A binder for this site on the human ribosome maturation protein SBDS faces a mixed surface. It has to cover nonpolar side chains on strands and short helices, yet among them lie polar loops, exposed backbone and lysines, which are costly to pull out of water without offering a partner. The starting design is a helical minibinder of 69 residues. All structures and binding outcomes here are computed predictions, not measurements.

Target sequence: SIFTPTNQIRLTNVAVVRMKRAGKRFEIACYKNKVVGWRSGVEKDLDEVLQTHSVFVNVSKGQVAKKEDLISAFGTDDQTEICKQILTKGEVQVSDKERHTQLEQMFRDIATIVADKCVNPETKRPYTVILIERAMKDIHYSVKTNKSTKQQALEVIKQLKEKMKIERAHMRLRFILPVNEGKKLKEKLKPLIKVIESEDYGQQLEIVCLIDPGCFREIDELIKKETKGKGSLEVLNLKDVEEGDEKFE

Starting binder: GDDDDDDEEEEEYRLLRILLGIWFVESGMSEEEREELERAYEEARRTARNAREAYYLLTEEYERIRRRR

Here is the predicted structure of the unmutated complex.
Amino acid sequence: SIFTPTNQIRLTNVAVVRMKRAGKRFEIACYKNKVVGWRSGVEKDLDEVLQTHSVFVNVSKGQVAKKEDLISAFGTDDQTEICKQILTKGEVQVSDKERHTQLEQMFRDIATIVADKCVNPETKRPYTVILIERAMKDIHYSVKTNKSTKQQALEVIKQLKEKMKIERAHMRLRFILPVNEGKKLKEKLKPLIKVIESEDYGQQLEIVCLIDPGCFREIDELIKKETKGKGSLEVLNLKDVEEGDEKFE
Amino acid sequence: GDDDDDDEEEEEYRLLRILLGIWFVESGMSEEEREELERAYEEARRTARNAREAYYLLTEEYERIRRRR
């Protein structure tokens, strides 16, 4: 692993995992960044995950669980085996700050998905992530940690339709590009294009295509830069995406 | 400062309390040794400029206790 003095000095890599069983609370101390790997099966070495193989009543006080309580709750007094159970099924204790950070990241992720897939039907232009975030705050959208960001983006789109001009759509664009630069530029544009509907190689290269709205700004900038302003881009229309026509990727 | 700095500082002290508990058990500290380290923690929390300094002071005391054994 990469070592940095500041990160190594901070105790951010310490975590407590808690489980209630038989009416009693049990805790273990582990390395915070290894819990997910253990639960997914990627990390198999317990010594890389546990700070100690002891089962606690309260880690902060150094209070180890009584043998009788372990047997009563888990059917064994083998602390290493109990640590494995708690590590696999227990609840990782997170700070209020950490929970807040996680919710903020999910909020932005949801907004990013919405901005990527939606347009203003009046202007035929996409929304920025910042504008979608602001709209989500205005409707007081509450992020749910138990639903995927894709599912929540669909909920947000539905709610925002009631308050603003927004629709899921593909944008149909027409590019007019200089022939001498067009072949190279087309190759750079291909990853940003969902479907090419037509190409015409005449005095100029004309392409009609469908894109996700989130790609619009990058495409526009790429054409202007690579053609030195000589290429043009036109928004022809919007192709509606009906619910169920396309799954979020 | 602002509230984010205060929250981060309190989180660092929470992590220090967890570390103390781990040390108590991992090193097999007696009640006398635990009390000694508890006093060092309280003194460091009261006198240190921040949690990072408190961590260094506490680690030094922990190592001193271990070396006596």

The binder's first helix lays L15, I18, I22 and V25 across the nonpolar surface, and its E8 forms a salt bridge with target K97. From the second helix, R34 hydrogen-bonds to the backbone of target G62, and from the third, Y55 rests on target I9 and L11. Every substitution is in the binder, and each mutant is built from and compared with the running best, initially the starting design.

Q: What do D7→E and L15→K do together?

A: They are predicted to be neutral and are not kept. L15 lay against target L11 and T12, whereas K15 meets target V14 and brings its positive charge near target K32. Binder E7 only grazes target K97. New contacts, including a hydrogen bond from binder E11 to target S95, may offset the repulsion.

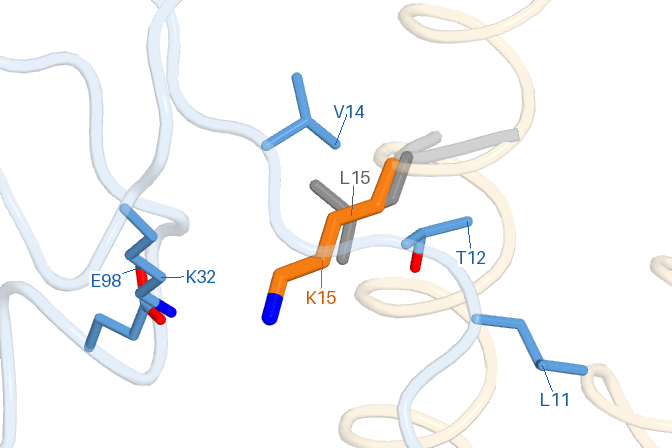
L15→K near target L11, T12, V14 and K32, with the old side chain gray, the new one orange and target residues blue. Each close-up shows one of several predicted models, with close polar atoms joined by dashes; the discussion ignores those that don't recur across predictions.

Q: How does a mutant with R14→L and G21→L fare?

A: Predicted affinity decreases sharply, and the mutant is dropped. It cannot be placed reliably on the target. Binder R14 only brushed target S95, while G21 sat close to target F56, V59, S60 and G62. Glycine has no side chain, so leucine may not fit there, though neither substitution is tested alone.

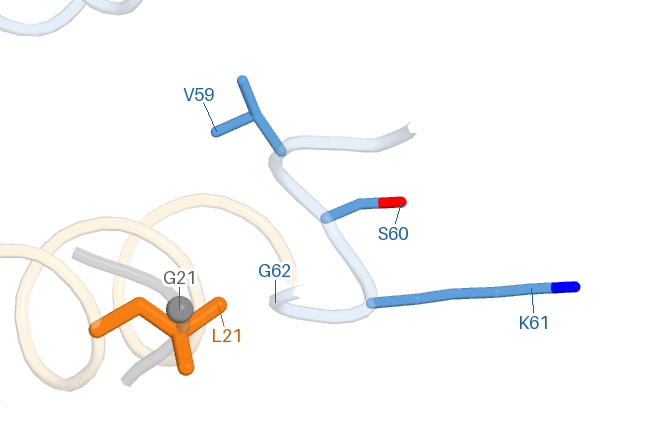
G21→L beside target V59, S60, K61 and G62.

Q: What follows from R52→N, in the third helix?

A: Predicted binding hardly moves, so the running best stands. Asparagine removes a positive charge near target R10, hydrogen-bonds to target S1 and contacts target F3. Binder Y55 loses its contact with target L11, however, which may cancel any gain.

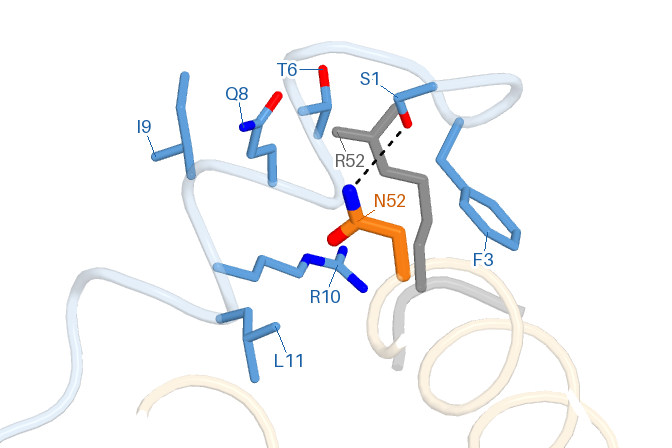
R52→N with target S1, F3, R10 and L11.

Q: What about G21→R with I22→V?

A: This pair is predicted to be strongly deleterious and is discarded, with no dependable bound arrangement emerging. Valine shortens a side chain that met target A29 and Q51. Both mutants that enlarge binder G21 fail in the same way, making crowding there the likelier cause.

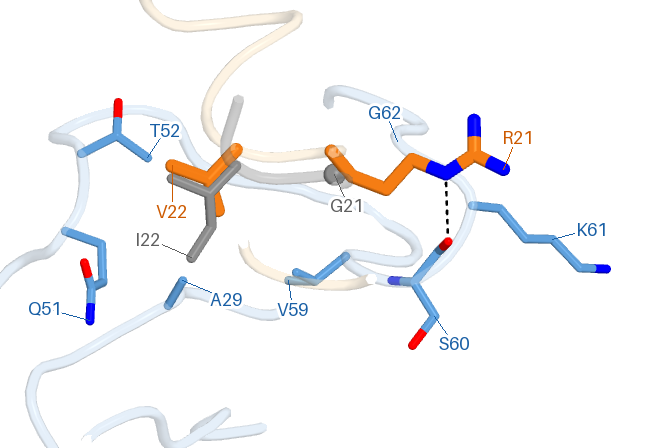
G21→R and I22→V near target A29, Q51, V59 and G62.

Q: How do E12→L and I22→L affect the design?

A: Predicted affinity stays level, and neither is retained. Binder L22 keeps isoleucine's contacts with target A29 and Q51 and adds target V59, while L12 only skims target Q8, L11 and T12. The third helix gains contacts near the target's N-terminus, but its Y55 leaves target L11, perhaps an even trade.

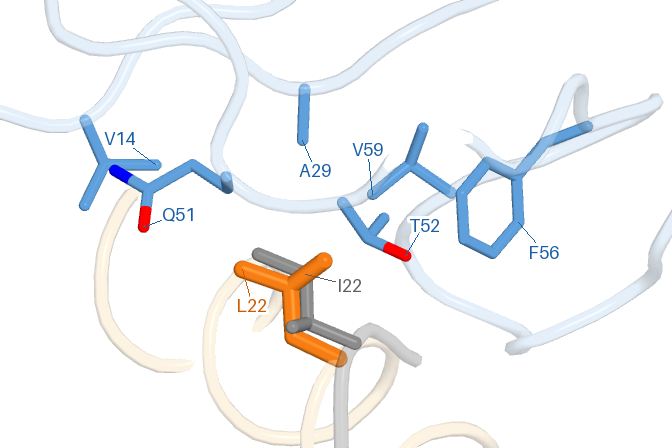
I22→L among target A29, Q51 and V59.

Q: What happens with R17→Q?

A: Predicted affinity probably decreases, so arginine stays. Binder R17 lay against target S60 and hydrogen-bonded to its backbone. The shorter glutamine scarcely reaches that residue, and binder L15 also loses target L11. Arginine's length may suit this edge of the site.

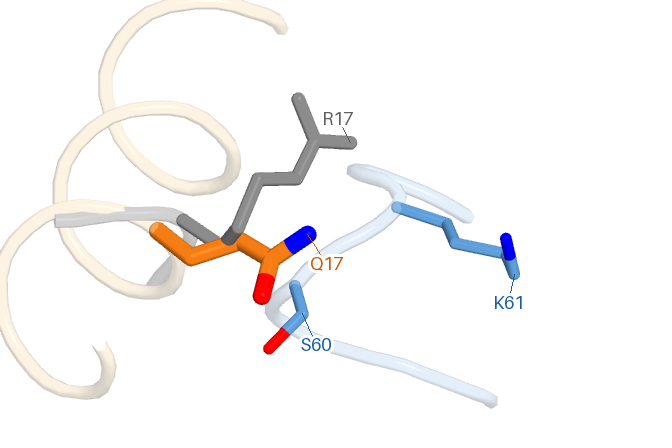
R17→Q next to target S60 and K61.

Q: What is the effect of E12→R with I18→A?

A: The mutant is predicted to be neutral and is set aside. Binder position 12 remains at the fringe of target L11. Alanine gives up isoleucine's close fit against target V14 and V16, while binder D4 gains a salt bridge to target K97. Either the full bulk of I18 is dispensable or such gains compensate.

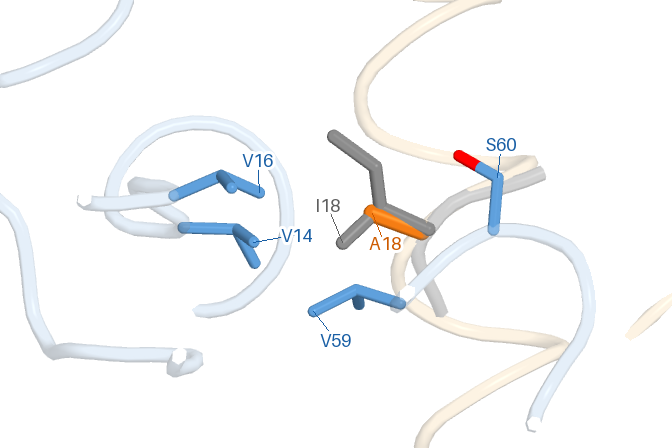
I18→A facing target V14, V16, V59 and S60.

Q: What does F24→M do?

A: It is predicted to boost binding slightly, and this mutant becomes the running best. The phenylalanine ring lay on target K61 and G62, whereas methionine makes only glancing contact with that lysine. Binder E26 gains a hydrogen bond to target T52. A flexible side chain may let the helix settle better, but the local contacts do not explain the gain.

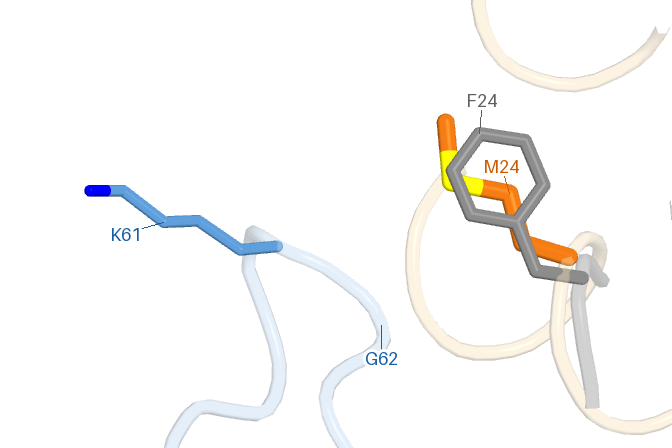
F24→M beside target K61 and G62.

Q: How does the design respond to R52→K and Y56→N?

A: Predicted binding is essentially unchanged, and the pair is not kept. Lysine preserves both arginine's charge and its contact with target Q8. Binder position 56 has no lasting partner before or after, which may be why its replacement matters little.

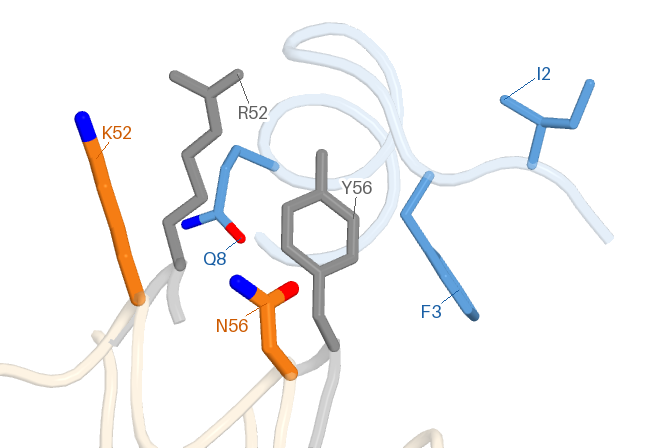
R52→K and Y56→N near target I2, F3 and Q8.

Q: What comes of combining R17→H and T59→Y?

A: The combination is predicted to diminish binding and is rejected. Histidine still lies against target S60 but lacks the backbone hydrogen bond, and tyrosine merely brushes target P5. Binder R34 loses its bond to target G62, and binder E8 its bridge to target K97. Together with R17→Q, this casts suspicion on the loss of arginine.

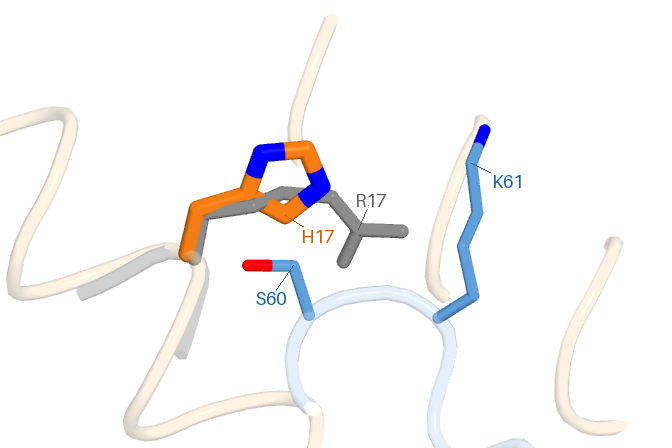
R17→H with target S60 and K61.

Q: And I18→A paired with T59→S?

A: Predicted affinity holds steady, leaving the running best in place. Alanine again loosens the fit against target V14 and V16, and neither threonine nor serine at binder position 59 engages the target steadily. The salt bridge to target K97 passes from binder E8 to D4, suggesting that nearby acidic residues can stand in for each other.

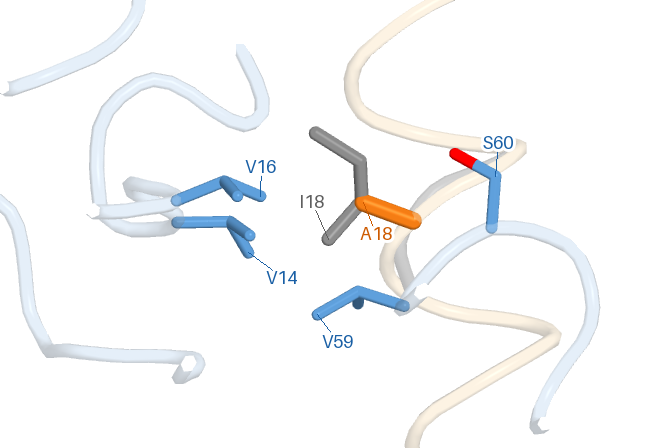
I18→A opposite target V14, V16, V59 and S60.

Q: What results from I18→V and Y55→Q?

A: Predicted affinity increases, and both substitutions enter the running best. Valine keeps the contacts with target V14 and V16 and adds target V59. Glutamine stays against target L11 while hydrogen-bonding to the backbone of target I9. A compact nonpolar group plausibly suits the valine cluster, and an amide the exposed loop backbone, but their contributions cannot be separated.

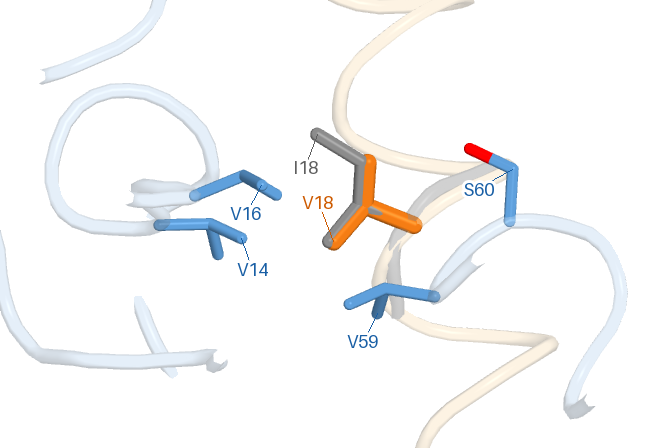
I18→V among target V14, V16, V59 and S60.

Q: What does D7→E do alone?

A: It is predicted to be neutral and is not carried forward. Aspartate had no regular partner, and the longer glutamate only just reaches target K97, apparently too loosely to matter.

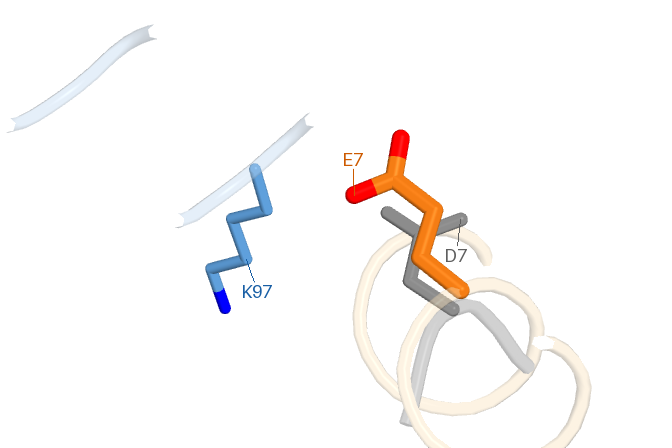
D7→E near target K97.

Q: How does A51→I, in the third helix, turn out?

A: There is no appreciable change in predicted binding, so alanine remains. Isoleucine turns a faint contact with target L11 into a close one, but binder V18 loses target V59 and binder E26 loses target T52. Packing gained in one place may be paid for in another.

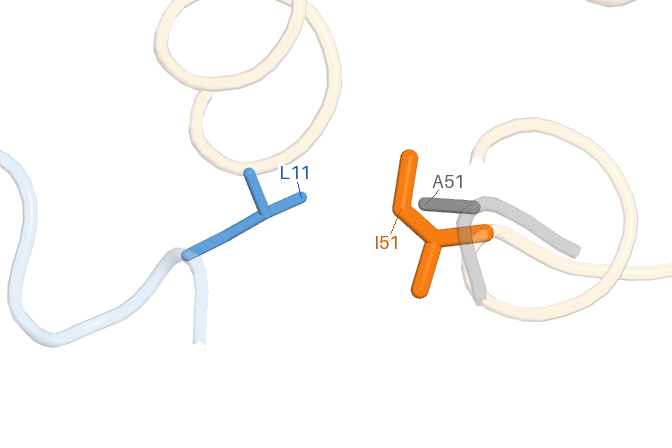
A51→I beside target L11.

Q: What happens when L16→N accompanies R17→G?

A: The pair is predicted to diminish binding greatly and is dropped. No trustworthy placement on the target remains. Binder L16 lay against target L11, while R17 by now touched target S60 only lightly. Asparagine removes nonpolar surface, and both new residues favor helices poorly, so the first helix itself may be weakened.

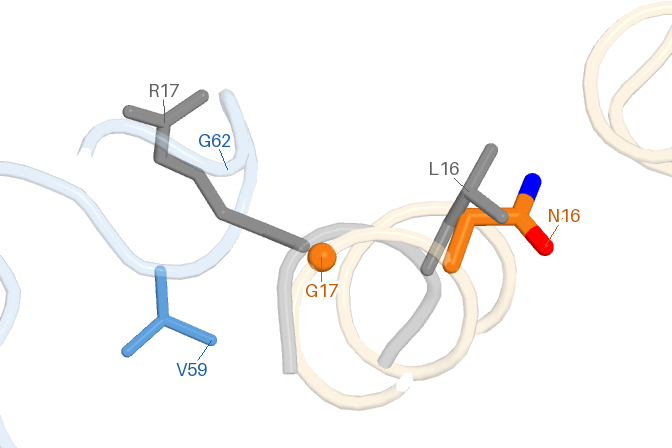
L16→N and R17→G near target V59 and G62, with the old binder laid onto the new pose.

Q: What about E12→L with T59→K?

A: This mutant is predicted to be slightly beneficial and becomes the running best. Leucine settles against target L11, which glutamate only grazed. Lysine gives up threonine's hydrogen bond to target Q8 and finds no stable partner. Nonpolar cover for target L11 may help, but E12→L was neutral alongside I22→L, so the credit is uncertain.

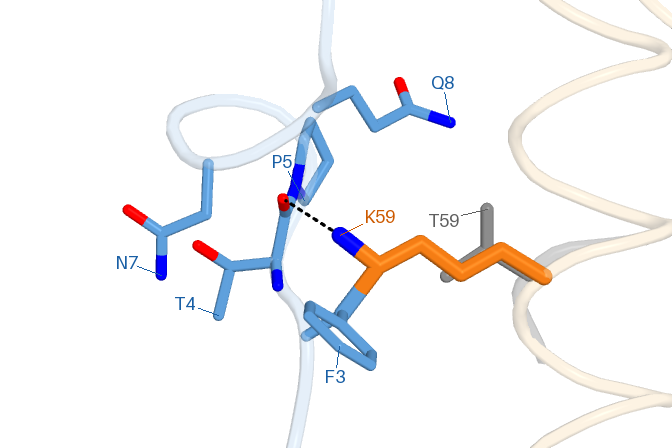
T59→K near target F3, P5, N7 and Q8.

Q: How do V18→G and Q55→L play out?

A: Predicted affinity decreases steeply, and neither is kept. Glycine leaves only faint contact with target V14 and V59 and none with target V16. Leucine still meets target L11, but its side chain cannot hydrogen-bond to target I9. The binder shifts, and its E8 loses the salt bridge to target K97. Lost packing, a looser helix and the missing hydrogen bond could all contribute.

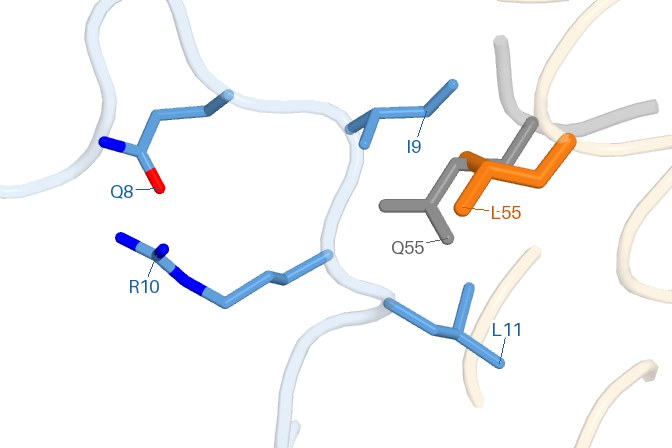
Q55→L with target Q8, I9, R10 and L11.

The best design overall carries E12→L, I18→V, F24→M, Y55→Q and T59→K. It is predicted to bind far better than the starting design, with a confidently modelled interface.

Final binder: GDDDDDDEEEELYRLLRVLLGIWMVESGMSEEEREELERAYEEARRTARNAREAQYLLKEEYERIRRRR

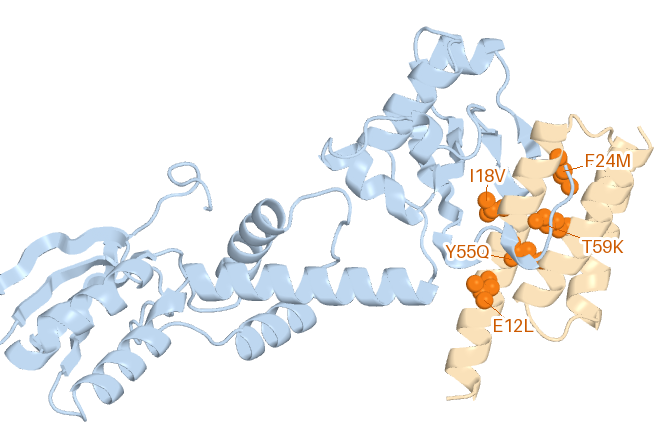
The whole final complex, with the target pale blue, the binder pale orange and side chains that differ from the start as orange spheres.

For this target, the predictions favor a first helix with a closely fitting nonpolar face. Binder L12, L15, L16 and L19 gather around target L11, and binder V18 meets target V14, V16 and V59. Farther along, binder I22 covers target A29 and Q51, and binder V25 covers target F56, G62 and V64. Moderate size appears sufficient: alanine is tolerated at binder position 18, leucine at 22, and methionine is slightly preferred to phenylalanine at 24.

Around that face, the favored design offers hydrogen bonds to the target's backbone, from binder Q55 to target I9 and from binder R34 to target K61 and G62. It also keeps an acidic residue, E8, by target K97. Arginine seems preferred at binder position 17, beside target S60, even though its hydrogen bond does not persist. Extra peripheral contacts generally bring little predicted gain. On the evidence of paired substitutions, the predictions argue against bulky replacements for binder G21, glycine at positions 17 or 18, and giving up the nonpolar side chain at 16 or the amide at 55.